# Mutating a nanobody against an Activator of Hsp90 ATPase 1 family protein

The target was an Activator of Hsp90 ATPase 1 family protein: MAQEPVFQYTHVEAGLVENVVLRPTESSETYPSGWKYTLHLGTLEDLTLVRFDNAHEDTKGHEHHTAAGDVDDVTFPGMEELLVDFWASADEYWEAVGGDPPRPY

The starting nanobody, numbered sequentially along the chain, was: EVQLVESGGGVVQPGGSLRLSCAASGFTFSDYAMSWVRQAPGKGPEWVSSIFQFFGRTLYADSVKGRFTISRDNSKNTLYLQMNSLRPEDTALYYCARDIWIMTGGEPYHHFDHSSQGTLVTVSS

This is the structural model for those sequences.
């Protein structure tokens, strides 16, 4: 079971929800990356626009979900680079709605 | 068995400097944000500074900006606070804390799930 989050936030603005949860893990069989994470941007009506997660890393790896409904298997680049990639993708939507999520970093 | 052990406190004259250290064990240090907190006599705890586990990000209370520098050495599992230009109002018990950042629907806040016992810094002539 993953540990408590070491970092998490939720931001809701202009009909969008950005949610990030990072949990370190000690189980290399279940989470070879050493992390259990969810990086999510969606609508208040549960439509996913951008998501990266590894809920089932041991069987499904690192997943990237797009607004078009694609589910891509991606190589884990490290937690910092993944955050940068997620924020870059999410910011295209935030710019479109005029939002400005206050990221803690 | 998370352990945080600080050192480096003492008595110093106004304008002086001290460097505090905090040795961490029992957890993966590099995965966590870390903070320094101080408590002056008769006052509640006051957040001083934080260093995040990502991007080299540091934060400071306005009262210490430009005078204090937080740093970490992940290879030594050690957190540091360099305190320069010390003032009498910096007198306090200083402790380090493991910090979990939480922000839901508003302002961010620190959640300190483990803290050290503290080291006394006294700034007086």

All structures and mutation effects were inferred from computational predictions, not measured.

## F to K at position 55, I to M at position 100

Binder F55 lay against target E80, L83, V84, W87 and Y105, with a backbone hydrogen bond to E80, while binder I100 touched target V6. The variant scored far below the starting design, which remained the incumbent. It could not be placed reliably on the target. Putting a charge into a largely hydrophobic patch was the likely problem, although the mutations were not separated.

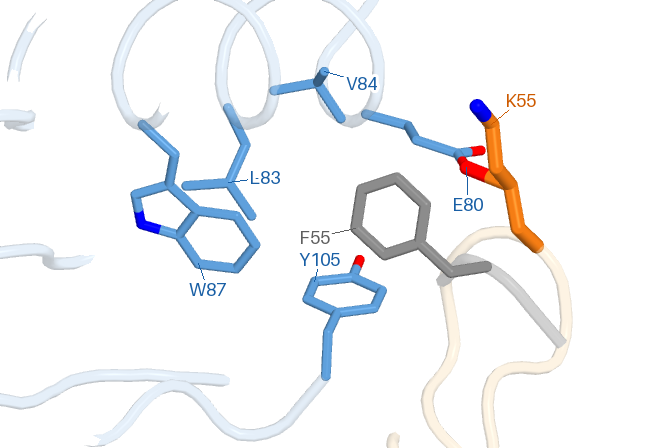
F to K at position 55 beside target L83, V84 and W87, with the old side chain gray, the new one orange and target residues blue. Only one of the repeated predictions is pictured each time, with dashes for its possible hydrogen bonds; the discussion ignores those that don't recur across predictions.

## Y to T at position 32, F to E at position 55

Binder Y32 hydrogen-bonded to target Q3 and touched V6, and binder F55 covered the target helix around L83. This pair was predicted to impair binding severely, and no dependable pose emerged. Glutamate may have suited neither the nonpolar patch nor the acidic target E80, but losing the tyrosine could also have mattered.

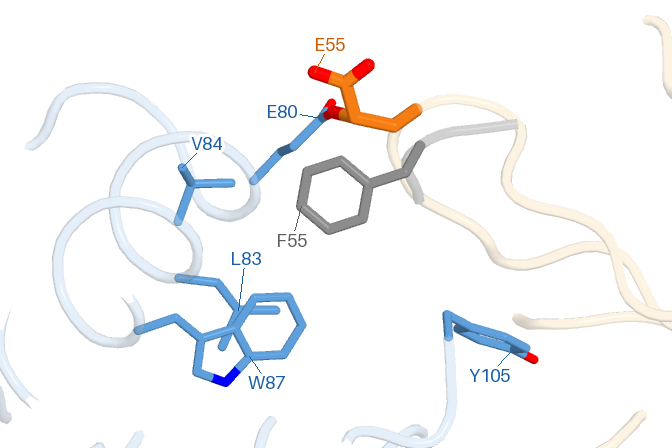
F to E at position 55 beside target E80, L83 and W87.

## F to Y at position 54

Binder F54 nestled among target L22, W35, M79, E80, L83 and Y105. With just a hydroxyl added, the variant scored far below the incumbent. Its placement was uncertain, but the result suggested a snug, mostly nonpolar pocket with little room for a polar tip.

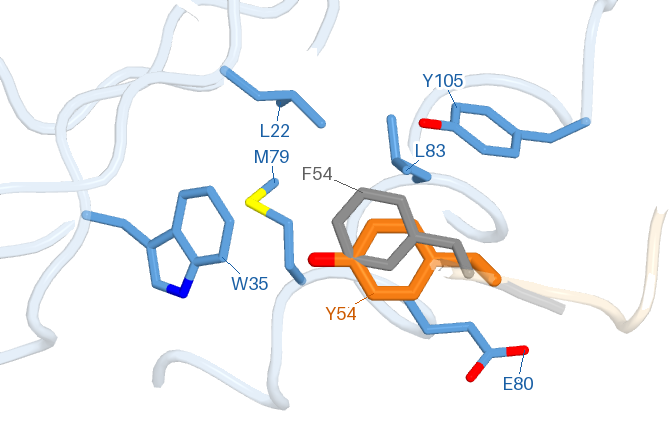
F to Y at position 54 among target L22, W35, M79 and L83.

## D to Y at position 31

Binder D31 rested on target P24 and W35. Tyrosine scored about level with the incumbent and was not kept. It retained both contacts and reached target G34, so touching more of the target brought no evident benefit.

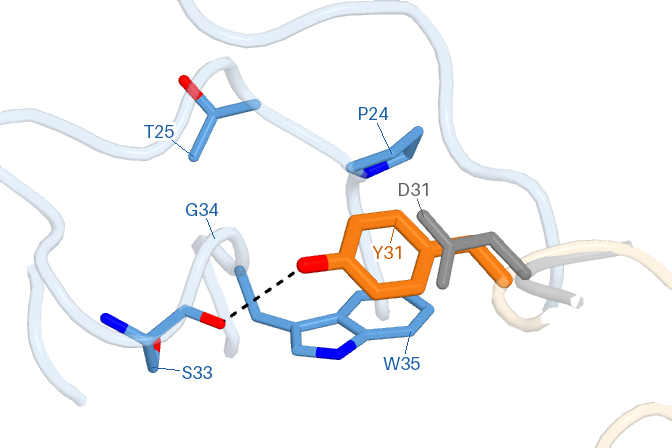
D to Y at position 31 near target P24, G34 and W35.

## F to K at position 55, R to L at position 57

Binder F55 and R57 both touched target Y105, with F55 also lying on the helix. Predicted binding was greatly impaired, and the model found no convincing arrangement. Lysine at 55 was again the natural suspect, though the leucine's share was unknown.

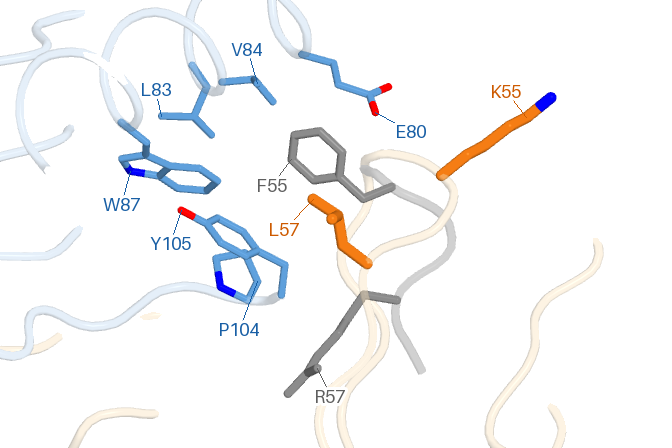
F to K at position 55 and R to L at position 57 near target L83, W87 and Y105.

## F to N at position 52

Binder F52 leaned on target Y105. Asparagine left predicted binding essentially unchanged, and the incumbent stayed. The smaller, polar side chain still reached that tyrosine, suggesting that a ring was dispensable here.

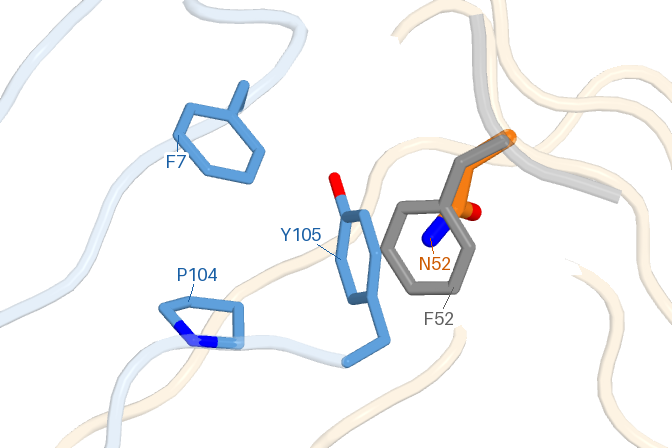
F to N at position 52 near target F7, P104 and Y105.

## I to L at position 100

Binder I100 touched V6 on the target's N-terminal strand. The leucine variant scored above the incumbent and replaced it. L100 kept that contact and added target E4. Moving the branch point outward may have let an equally hydrophobic side chain fit the surface better.

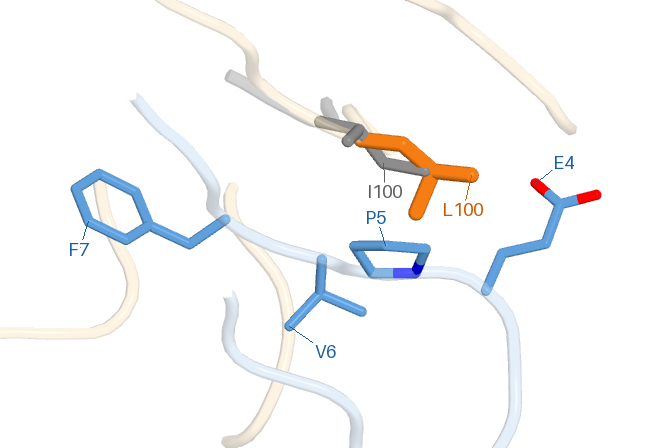
I to L at position 100 beside target E4, P5 and V6.

## F to S at position 54, G to N at position 105

Binder F54 filled the pocket around target W35 and M79, whereas binder G105 only grazed target T10. Together the mutations scored far below the incumbent, without a trustworthy pose. Serine probably left the pocket underfilled, although replacing a flexible glycine could have carried its own cost.

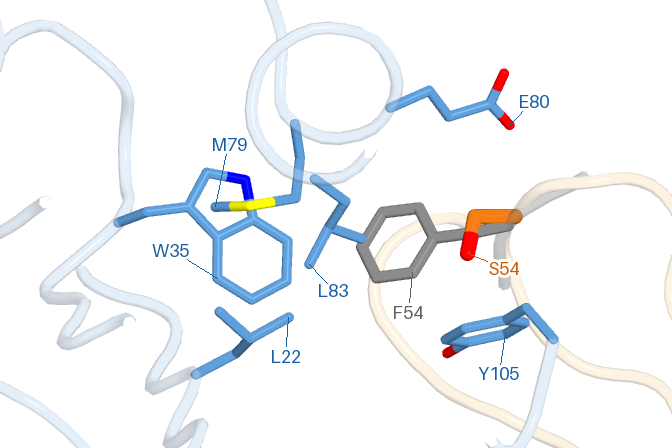
F to S at position 54, with the variant laid onto the earlier design's pose, among target L22, W35 and M79.

## F to L at position 52

Binder F52 had target Y105 as its packing partner. Leucine scored on a par with the incumbent and was not carried forward. It preserved the contact, and binder Q53 gained a hydrogen bond to the backbone of target V6. As with asparagine, the position appeared forgiving.

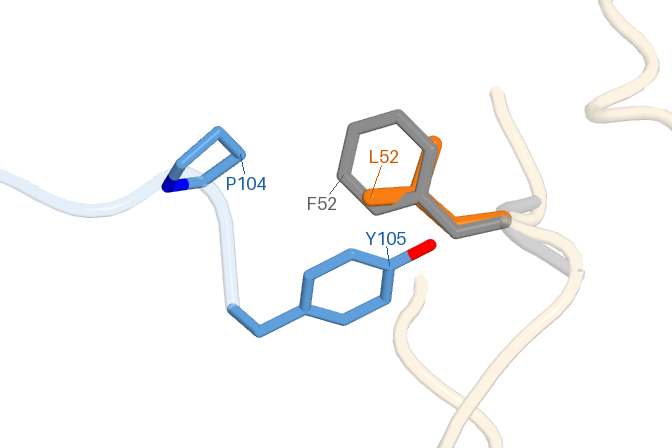
F to L at position 52 beside target P104 and Y105.

## F to W at position 54, F to N at position 55

Between them, binder F54 and F55 covered the target surface from L22 and W35 across to V84 and W87. Replacing both was predicted to impair binding sharply, and the binding mode was unresolved. Tryptophan may have been too bulky, asparagine too polar, or both.

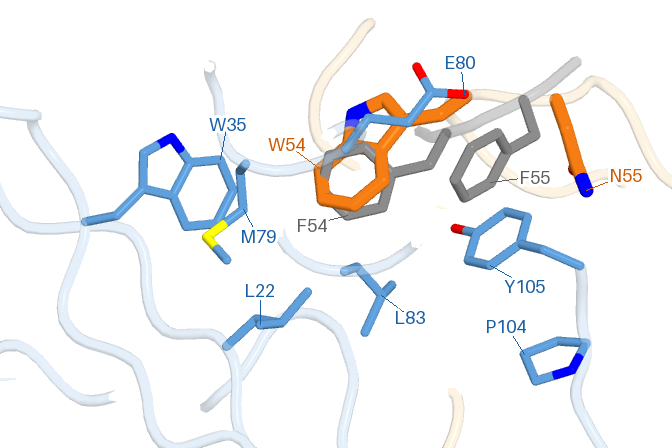
F to W at position 54 and F to N at position 55 near target W35, M79, L83 and Y105.

## W to F at position 101, M to W at position 103

Both binder residues paired with the target strand through backbone hydrogen bonds, W101 with Q8 and M103 with Q8 and T10. The W101 side chain touched target F7 and P104, while M103 touched target Y9, P102, R103 and P104.

The combination was predicted to improve binding and became the incumbent. The backbone bonds survived, F101 kept target F7, and W103 kept target Y9 and P104. Binder F52 also reached target F7. Redistributing bulk may have eased the fit, but this variant alone could not credit either mutation.

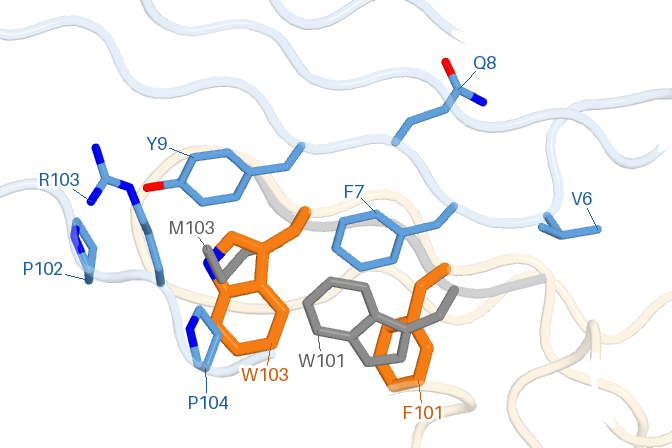
W to F at position 101 and M to W at position 103 along target F7, Q8, Y9 and P104.

## F to W at position 101

Binder F101 sat against target F7 and paired with the backbone of Q8. Restoring tryptophan scored below the incumbent, so F101 stayed. W101 made the same contacts, but binder F52 lost target F7 while binder W103 gained target P102. Phenylalanine was thus preferred, at least alongside W103, perhaps because its smaller ring let neighbors settle better.

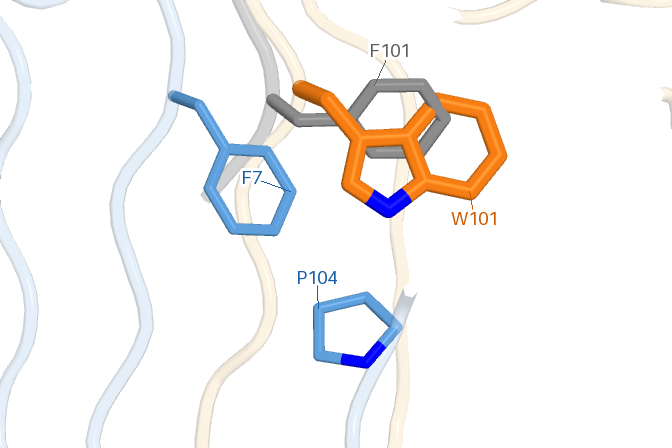
F to W at position 101 beside target F7 and P104.

## D to V at position 31, W to M at position 103

Binder D31 touched target P24 and W35, and binder W103 lay against target Y9 and P104. Scoring above the incumbent, this variant took its place. V31 had the same partners as aspartate. M103 kept the backbone bonds and regained target P102, and binder F101 now touched target P104.

Valine may have suited its nonpolar neighbors, although tyrosine had shown that merely removing the charge was insufficient. Flexible methionine may also have fitted better beside F101. Neither effect was isolated.

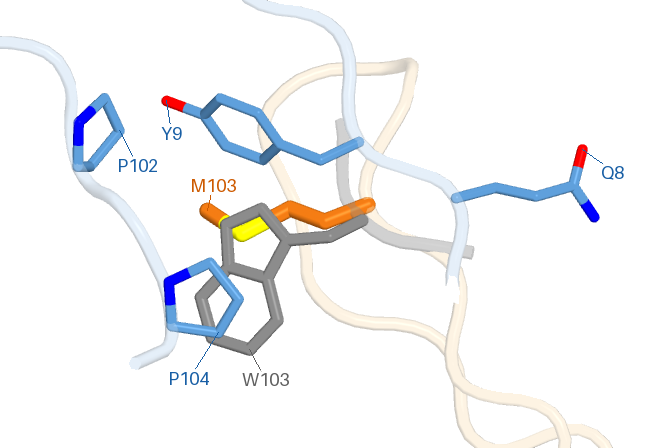
W to M at position 103 near target Y9, P102 and P104.

## F to Y at position 54 in the updated background

Binder F54 still touched target L22, W35, M79, E80, L83 and Y105. Tyrosine was again predicted to impair binding and was dropped. Y54 lost target L22, W35 and L83, and binder T104 lost target T10. This was consistent with the hydroxyl keeping the ring from seating in the hydrophobic pocket.

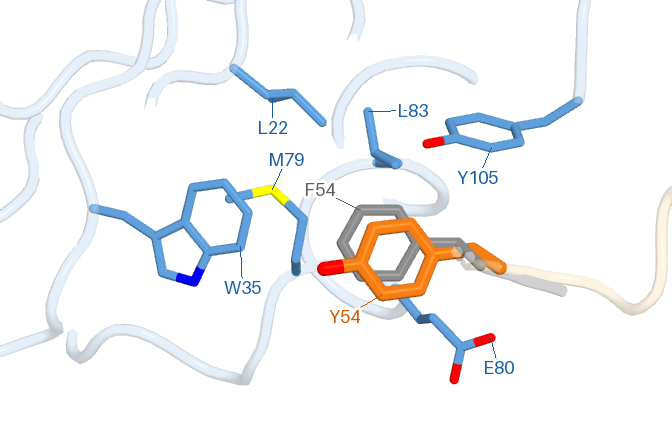
F to Y at position 54 among target L22, W35, M79, E80 and L83.

## F to V at position 52, I to L at position 102

In the incumbent, binder F52 touched target P104 and Y105, and binder I102 touched target Q8. The variant scored far below it. V52 kept only target Y105, L102 still met target Q8, and binder Q53 gained a hydrogen bond to the backbone of target V6.

Target T10, however, lost both its backbone bond with binder M103 and its contact with binder T104. Since position 52 had tolerated other residues, losing the strand-favoring isoleucine was a plausible cause, though valine could not be cleared.

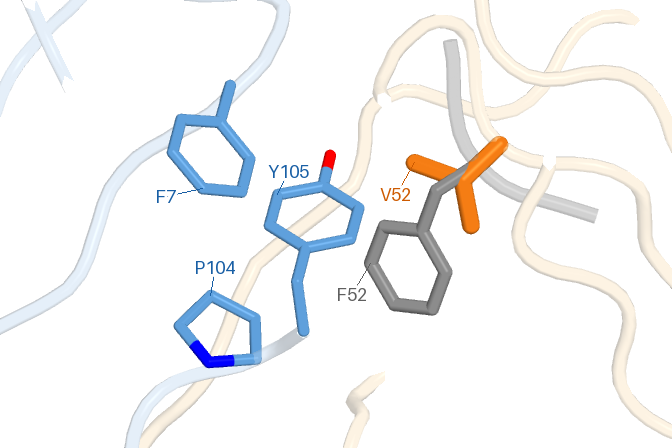
F to V at position 52 near target F7, P104 and Y105.

## Q to V at position 53

Binder Q53 formed a hydrogen bond to target Y105. Valine was predicted to impair binding greatly, leaving the incumbent in place. It made no consistent target contact, probably because it was too short and lacked a polar group to replace the bond.

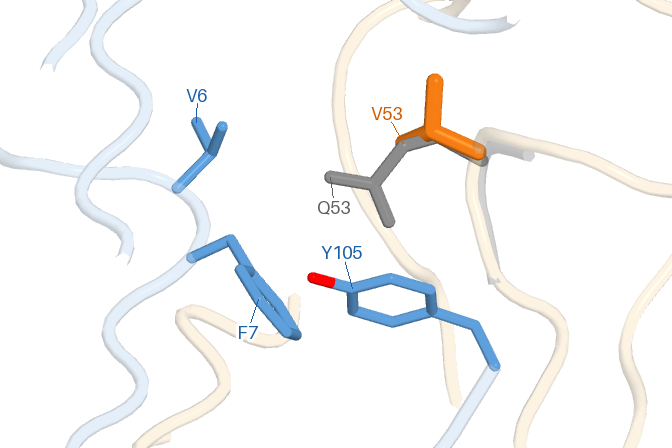
Q to V at position 53 near target V6, F7 and Y105.

## The final design

The best design carried D to V at position 31, I to L at position 100 and W to F at position 101. It scored far above the start and had a confidently predicted interface.

Its sequence was: EVQLVESGGGVVQPGGSLRLSCAASGFTFSVYAMSWVRQAPGKGPEWVSSIFQFFGRTLYADSVKGRFTISRDNSKNTLYLQMNSLRPEDTALYYCARDLFIMTGGEPYHHFDHSSQGTLVTVSS

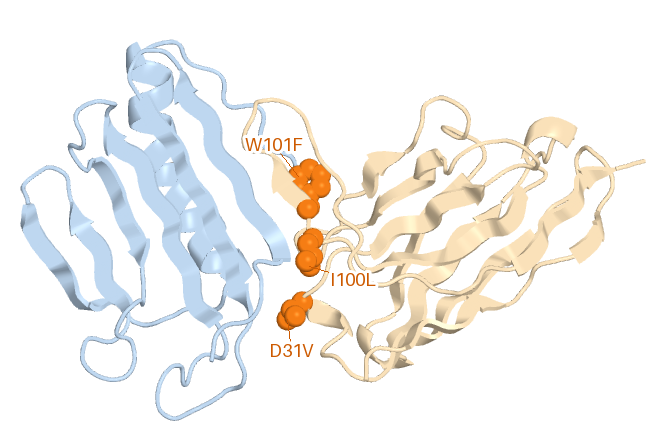
The final complex, with the target pale blue, the binder pale orange and the side chains changed from the start as orange spheres.

## What the predictions favored

The predictions favored phenylalanine at binder position 54, in the pocket around target L22, W35 and M79, and at 55, against target L83, V84 and W87. They also favored backbone pairing of binder residues 101 and 103 with target Q8 and T10, within a hydrophobic run of L100, F101, I102 and M103. Binder Q53 supplied a polar link to target Y105, while positions 31 and 52 accepted more varied side chains.

The clearest things to avoid were a hydroxyl on the ring at 54, valine at 53 and, alongside W103, tryptophan at 101. Charged or polar residues at 55 and loosened strand pairing also accompanied much poorer predicted binding, though only in double mutants.